Student: The target is limonene-1,2-epoxide hydrolase.

Target sequence: MARLFSILSEVIAAWQAKDVEAVLAHMADDIVWHYAAPGMPPVRGKAGAEKLLRRFQADMHDIQWRIFNHAEAGNLLFLEGVDDYRTTDGKRMAVPYAGVLEFQGDLIIGWRDYVDLGVIAAQKAGEPFTAQVEALLARKAGR

Starting minibinder: QPFPGFSKATLDRFEAFLKTPAGQKLRAIFSKRPDGYRQLLYFVIAMGFDSAEELDDDEIDALQ

Predicted complex (target, then binder):
Amino acid sequence: MARLFSILSEVIAAWQAKDVEAVLAHMADDIVWHYAAPGMPPVRGKAGAEKLLRRFQADMHDIQWRIFNHAEAGNLLFLEGVDDYRTTDGKRMAVPYAGVLEFQGDLIIGWRDYVDLGVIAAQKAGEPFTAQVEALLARKAGR
Amino acid sequence: QPFPGFSKATLDRFEAFLKTPAGQKLRAIFSKRPDGYRQLLYFVIAMGFDSAEELDDDEIDALQ
């Protein structure tokens, strides 16, 4: 088992339990978090990260953030998966996910989420899942 | 692929958001980006209208 993926597994468990403090405990004080890397500038620092985590969590229920594949290269962890949850008003979200985490020791110093805001917006607007998204939902967690 | 269509209700809600203090600041920031109106629309819908209205000045300034 890759060490960095074991740390991420703890973060995922904390996030699924809606334990923002436990998620933050894995972050460096000077973390740089690209929560939508293709289109948005990053949040810098733990205080800003906390504000966004709490905003996101407020509308996320039944969170199942599943990772299908991962790889480590030095202090980097690469992963792909799906972010599966329900909104407060009952919409199901299934967001295709790829990301890179940078570690210094056991702490996350950088986090890049490669998600497509257009896909998220379409799902929030009630569009049916594409066949590609349905296929991701059917996958089991893997390497 | 072209953007999926949004209902009139969603677009009306977005236009109402643009009139809020946060919306006015965000529109000024995103107006400097290629396709900034659409990028802002996507960002606000993805975040949720209520959550976007609650962004503070530091969070908004970080988007510059």
């Amino acid at each position: 088992m890759a060490r960095l993926f074991s740390i991420l597994s703890e973060v995922i468990a904390a996030w699924q339990a809606k334990d923002v403090e436990a998620v933050l405990a894995h972050m460096a004080d000077d973390i740089v978090w690209h929560y939508a890397a293709p289109g948005m500038p990053p949040v810098r620092g733990k205080a800003g990260a906390e504000k966004l985590l709490r905003r996101f969590q407020a509308d996320m229920h039944d969170i199942q953030w599943r990772i299908f594949n991962h790889a480590e290269a030095g202090n980097l962890l690469f992963l792909e998966g799906v972010d599966d949850y329900r909104t407060t008003d009952g919409k199901r979200m299934a967001v295709p996910y790829a990301g890179v985490l940078e570690f210094q020791g056991d702490l996350i110093i950088g986090w890049r989420d490669y998600v497509d805001l257009g896909v998220i917006a379409a799902q929030k607007a009630g569009e049916p899942f594409t066949a590609q998204v349905e296929a991701l939902l059917a996958r089991k967690a893997g390497r | 692929q072209p953007f999926p269509g949004f209902s009139k209700a969603t677009l009306d809600r977005f236009e109402a958001f643009l009139k809020t203090p946060a919306g006015q600041k965000l529109r000024a920031i995103f107006s400097k980006r290629p396709d900034g109106y659409r990028q802002l629309l996507y960002f606000v819908i993805a975040m949720g209208f209520d959550s976007a209205e609650e962004l503070d000045d530091d969070e908004i300034d970080a988007l510059q």

All structures and binding effects here are computed and would need confirming by experiment. What does F43Y/D58E/L63F do to the binder?

Tutor: Computed binding goes up, making this the working design. Y43, in helix 3, keeps the packing against target Y35 and M40, reaches target L117, and hydrogen-bonds to target Y35. F63 covers target M40 and P41 as leucine does, while E58 has no stable contact. The added hydroxyl plausibly helps, though its effect isn't isolated.

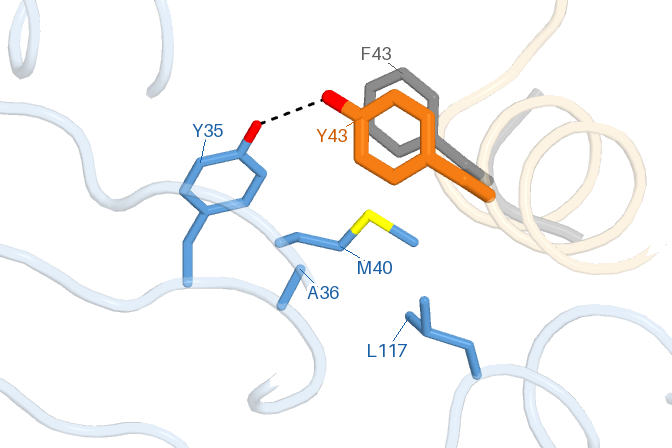
F43Y is shown with the old side chain in gray, the new one in orange, and target Y35, A36, M40 and L117 in blue. Each close-up shows one of several predicted models, with close polar atoms joined by dashes; the text counts only contacts that most of the models share.

Student: What about F30Q/L55M/E59D?

Tutor: It ranks far lower, with no reliable binding arrangement. In the working design, F30 rests against target M40, E59 forms a salt bridge with target R55, and L55 grazes that arginine. Glutamine may suit the greasy contact poorly, and the shorter aspartate may not reach its partner.

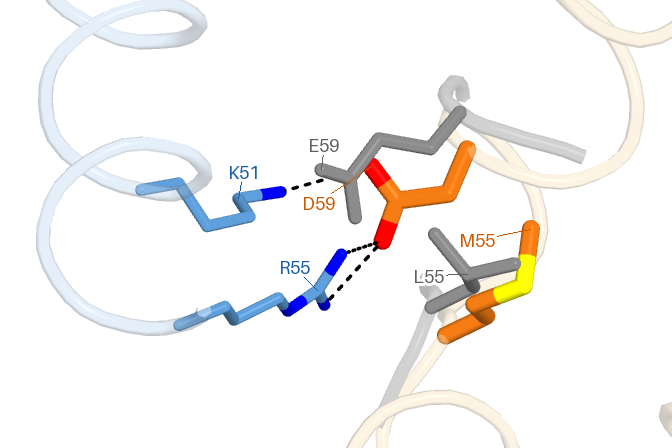
E59D and L55M appear with target K51 and R55.

Student: And I45F/G48D/S51A?

Tutor: It underperforms in silico. F45 extends the packing from target A121 to A125, and A51 still meets target R55. However, D48 puts a negative charge near target D59, and binder E54 loses its salt bridge to target R55. Poorer electrostatics may outweigh the extra packing.

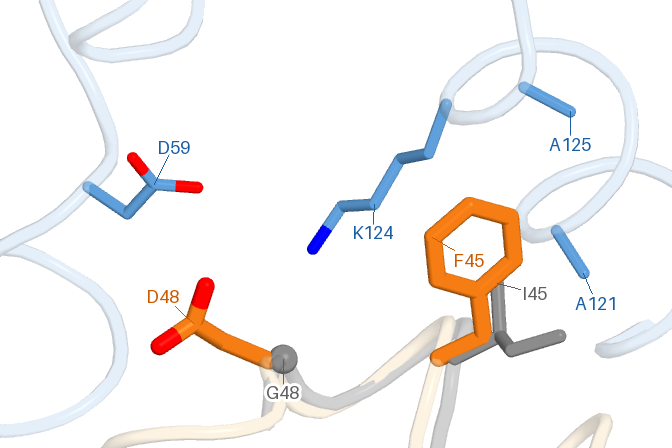
I45F and G48D appear with target D59, A121, K124 and A125.

Student: How does P4D/F6Y/D35N fare?

Tutor: Computed binding goes down sharply. F6 touches target A121 and A125, whereas Y6 keeps only A125. Loop positions 4 and 35 have no stable contact before or after, yet packing is lost elsewhere, including binder F30 against target M40 and binder M47 against target F56. The altered loops may shift how the binder sits.

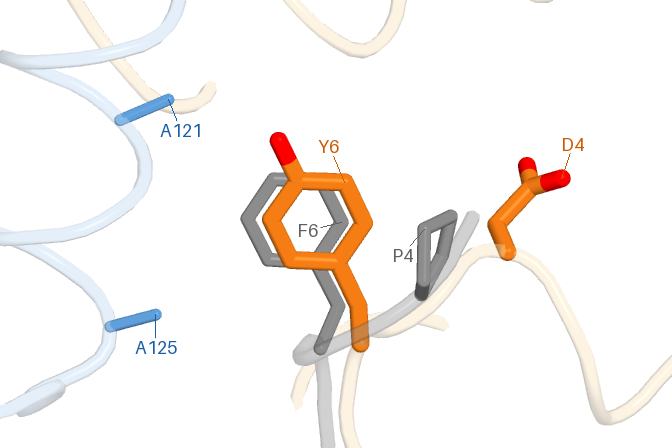
F6Y and P4D are drawn with target A121 and A125.

Student: What happens with F6Y/Y42D/I45M/A52V?

Tutor: It ranks higher and becomes the working design. Where I45 meets only target A121, the longer, flexible M45 spans target A121, K124 and A125, a plausible source of the gain. Position 42 trades packing on target G118 for a glancing contact with target A121, and V52 stays off the interface. F6Y is present again, so it probably doesn't explain the previous drop alone.

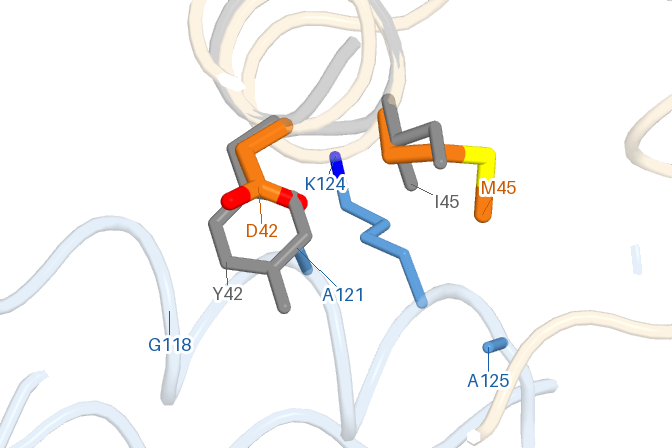
I45M and Y42D appear with target G118, A121, K124 and A125.

Student: What does K19E/R27N/M45V/D50P do?

Tutor: It is predicted to be deleterious. The short V45 keeps target A121 but loses target K124 and A125. The other positions have no lasting target contact, although proline could disturb the binder's helix 4.

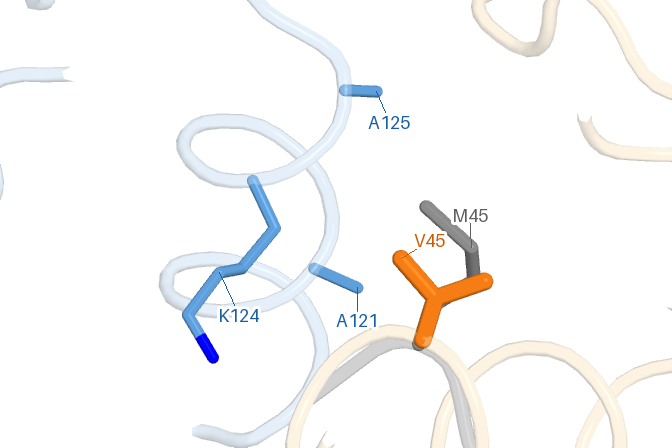
M45V is shown with target A121, K124 and A125.

Student: And R33Q/A46I/D56S?

Tutor: It underperforms badly in silico, and its placement is uncertain. In the working design, R33 hydrogen-bonds to the backbone of target G39, D56 pairs with target K51, and A46 nestles against target L117 and I120. Shorter, neutral side chains may lose both polar links, while isoleucine may crowd alanine's space.

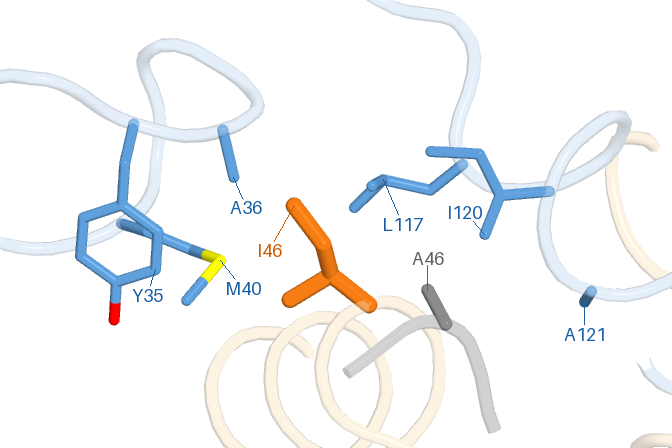
A46I appears among target Y35, A36, M40, L117, I120 and A121.

Student: How about G5K/R33S/A62F?

Tutor: It ranks far lower, again without a dependable bound structure. Serine probably cannot reach target G39 as R33 does, and phenylalanine may be too large where A62 meets target P41. G5 only brushes target A125 and E127, so lysine's role is unclear.

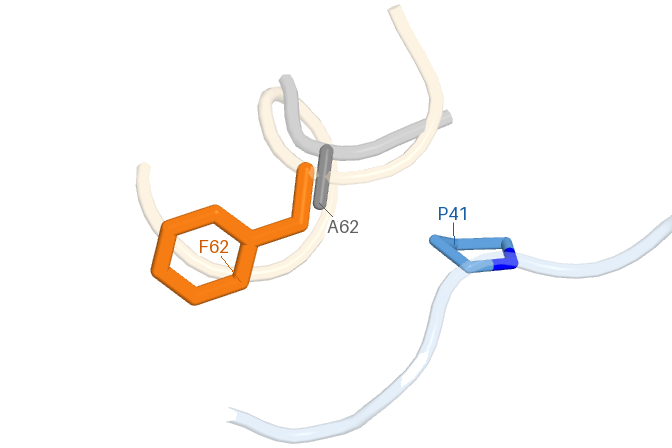
A62F is overlaid on the working design's pose beside target P41.

Student: What comes of P4A/Y37E/L41F?

Tutor: It is predicted to be beneficial, and all three mutations carry forward. None of these positions touches the target consistently, before or after. Elsewhere, binder D42 gains packing on target L117 and A121, and binder Y43 on target L117, while binder E54 loses a backbone hydrogen bond to target R55. The benefit may be indirect, through how helix 3 settles.

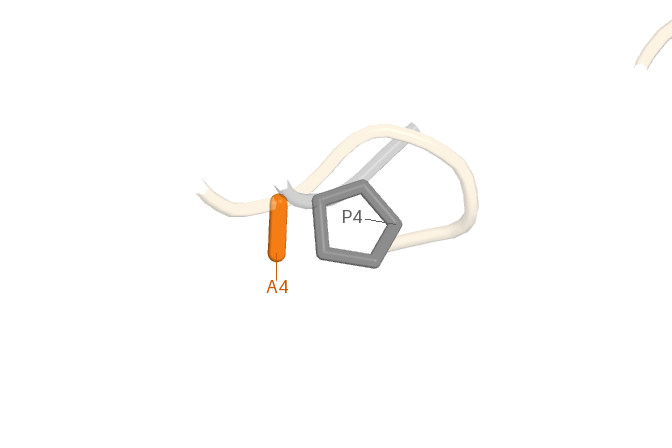
P4A is shown with no target residue near enough to draw.

Student: And Q24R/Y43F/S51A/V52A?

Tutor: Computed binding goes down steeply. F43 retains tyrosine's packing partners but cannot hydrogen-bond to target Y35, and binder M47 loses target Y35 and F56. Position 51 gives up a faint contact with target R55, while 24 and 52 remain off the interface. The hydroxyl may hold this patch together, though the other mutations could contribute.

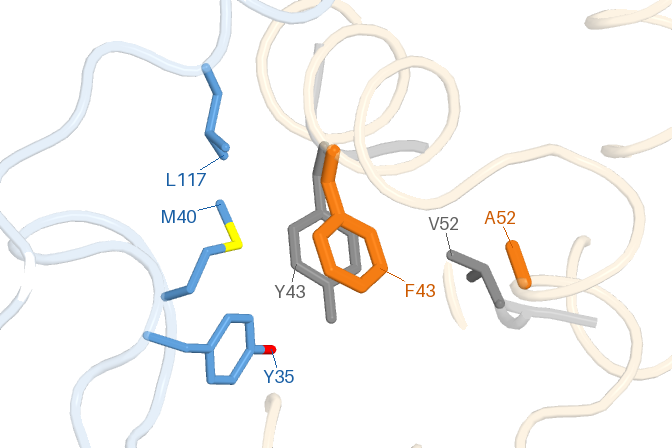
Y43F and V52A are drawn with target Y35, M40 and L117.

Student: What about D42N/M45I/A46F?

Tutor: It is predicted to be strongly deleterious. F46 keeps alanine's contacts and adds target Y35, A36, F56 and L117, but N42 loses target G118 and A121, and I45 loses target A125. The large ring may wedge helix 3 out of position, so touching more residues need not mean fitting better.

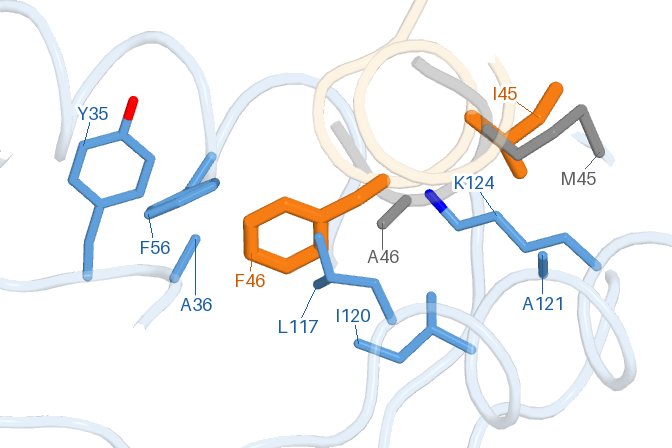
A46F and M45I appear with target Y35, A36, F56, L117, I120, A121 and K124.

Student: How does M47L/A62L compare?

Tutor: It ranks lower. Position 47 still meets target Y35 and F56, and position 62 still meets target P41, so the contacts don't explain the decline. Branched leucine may simply fit one or both sites less well.

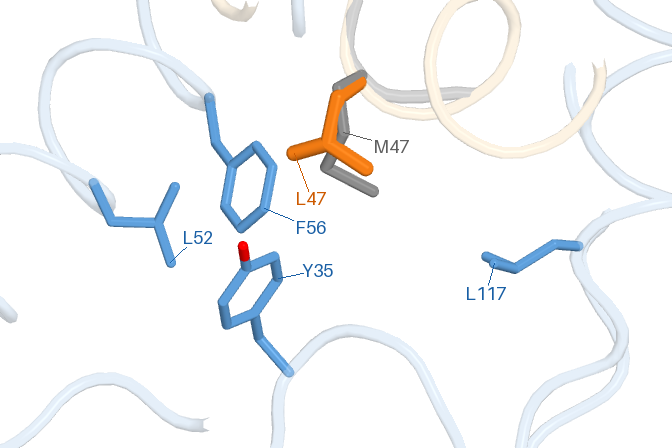
M47L is shown with target Y35, L52, F56 and L117.

Student: And Y43L/M45Q/L55I/F63L?

Tutor: It underperforms by a wide margin in silico, with no trustworthy placement. The leucines remove Y43's hydrogen bond to target Y35 and two aromatic rings lying against target M40. Glutamine also puts a polar group where M45 covers target A121 and A125. These changes probably matter more than replacing L55, which only skims target R55.

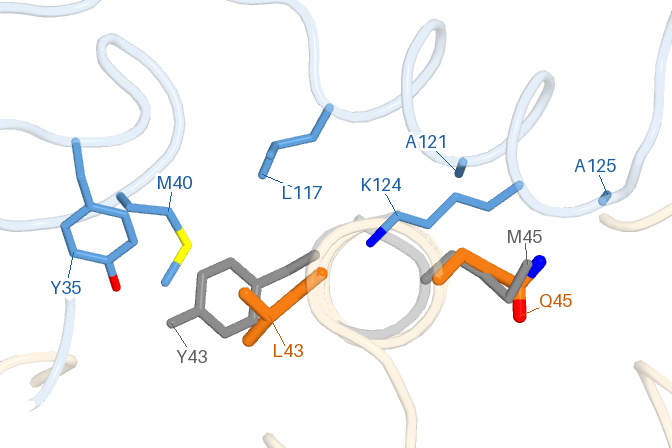
Y43L and M45Q appear with target Y35, M40, L117, A121, K124 and A125.

Student: What does G5R/A46P/M47V give?

Tutor: Computed binding goes far down. R5 gains a salt bridge to target E127, but V47 scarcely reaches target Y35 and F56, which methionine covers. P46 still meets target I120, yet lacks the backbone NH that normally stabilizes a helix. Distortion might explain why binder D42 loses target L117 and A121, and binder R33 loses target G39.

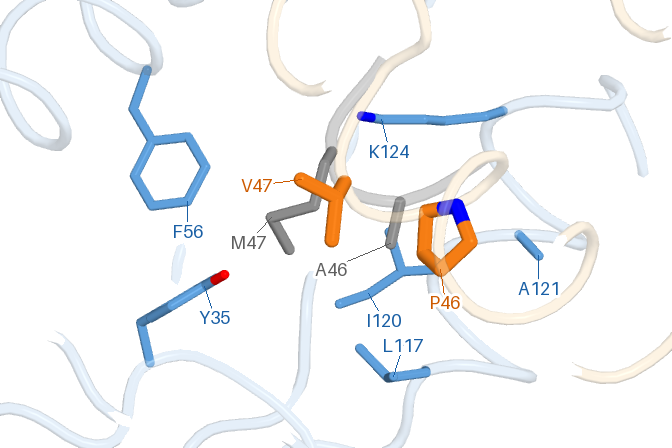
A46P and M47V are drawn with target Y35, F56, L117, I120, A121 and K124.

Student: How about D42Y/Y43F/A62M?

Tutor: It ranks much lower. Y42 keeps aspartate's partners, but F43 loses target Y35 and L117, retaining only M40. M62 moves from target P41 to target V43 and G48, and the binder's polar links to target G39 and K51 through R33 and D56 disappear. This suggests a shifted interface.

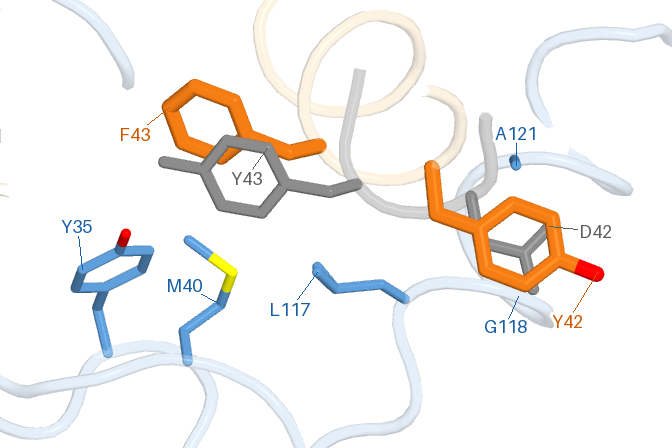
Y43F and D42Y appear with target Y35, M40, L117, G118 and A121.

Student: And M45V/M47L/L55V?

Tutor: It is predicted to be highly deleterious. V45 again loses target K124 and A125, while L47 keeps target Y35 and F56, and position 55 remains marginal beside target R55. M45V and M47L each appear in an earlier lower-ranking design, so their costs may add up.

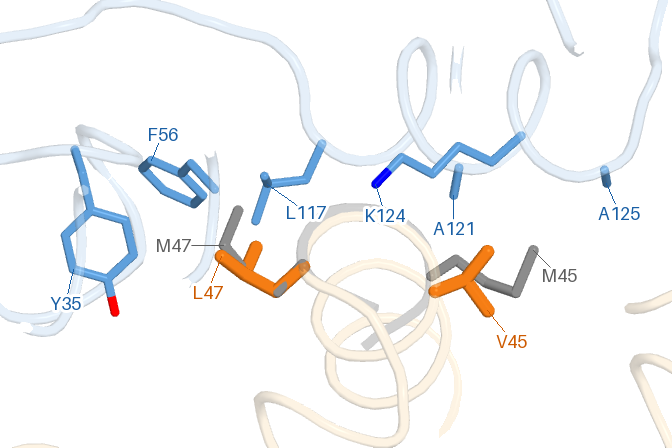
M47L and M45V are shown with target Y35, F56, L117, A121, K124 and A125.

Student: What happens with G5H/M47W?

Tutor: Computed binding goes down. H5 turns a faint contact with target E127 into a hydrogen bond, and W47 adds target A36 and L117 to methionine's partners. These gains don't account for the result, though rigid, bulky tryptophan may fit awkwardly.

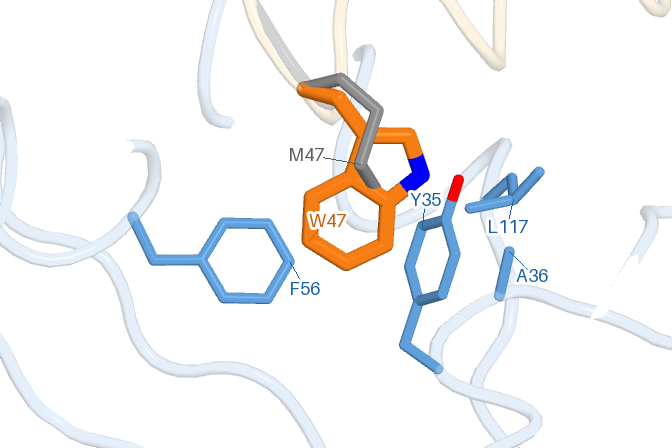
M47W appears with target Y35, A36, F56 and L117.

Student: What about F3L/M45Y?

Tutor: It outperforms the working design in silico and replaces it. Y45 covers target A121, K124 and A125 as methionine does, perhaps with a broader face against that helix. Position 3 has no stable contact either way, and binder S51 gains packing on target R55. Neither mutation can be credited alone.

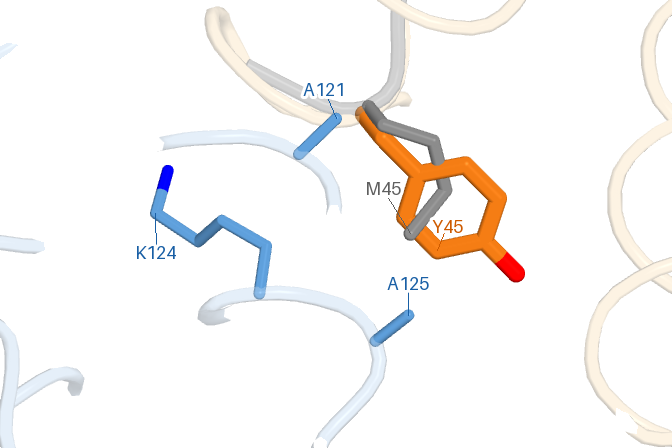
M45Y is drawn with target A121, K124 and A125.

Student: Which design is best overall?

Tutor: That one ranks far higher than the start and has a confidently predicted interface. It carries F3L/P4A/F6Y/Y37E/L41F/Y42D/F43Y/I45Y/A52V/D58E/L63F.

Final sequence: QPLAGYSKATLDRFEAFLKTPAGQKLRAIFSKRPDGERQLFDYVYAMGFDSVEELDDEEIDAFQ

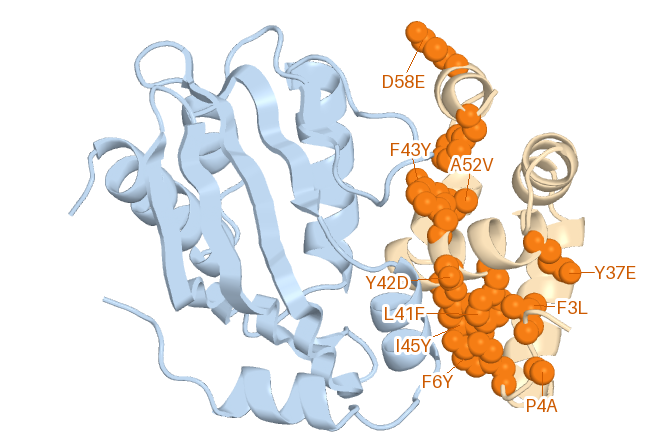
The whole complex shows the target in pale blue and the binder in pale orange, with side chains that differ from the start as orange spheres.

Student: What does this target want from a binder?

Tutor: The predictions favor an interface centered on binder helix 3, though grouped mutations make each preference an inference. They favor tyrosine at 43 to hydrogen-bond with target Y35, tyrosine or methionine at 45 to span target A121, K124 and A125, small alanine at 46 against target I120, and flexible methionine at 47 against target Y35 and F56.

Around that core, they favor aromatic F30 and F63 on target M40, small A62 on target P41, R33 reaching the backbone of target G39, and acidic D56 and E59 facing target K51 and R55.

They disfavor losing the hydroxyl at 43, valine at 45, bulk or proline at 46, branched or oversized residues at 47, larger residues at 62, shorter ones at 33, and negative charge near target D59.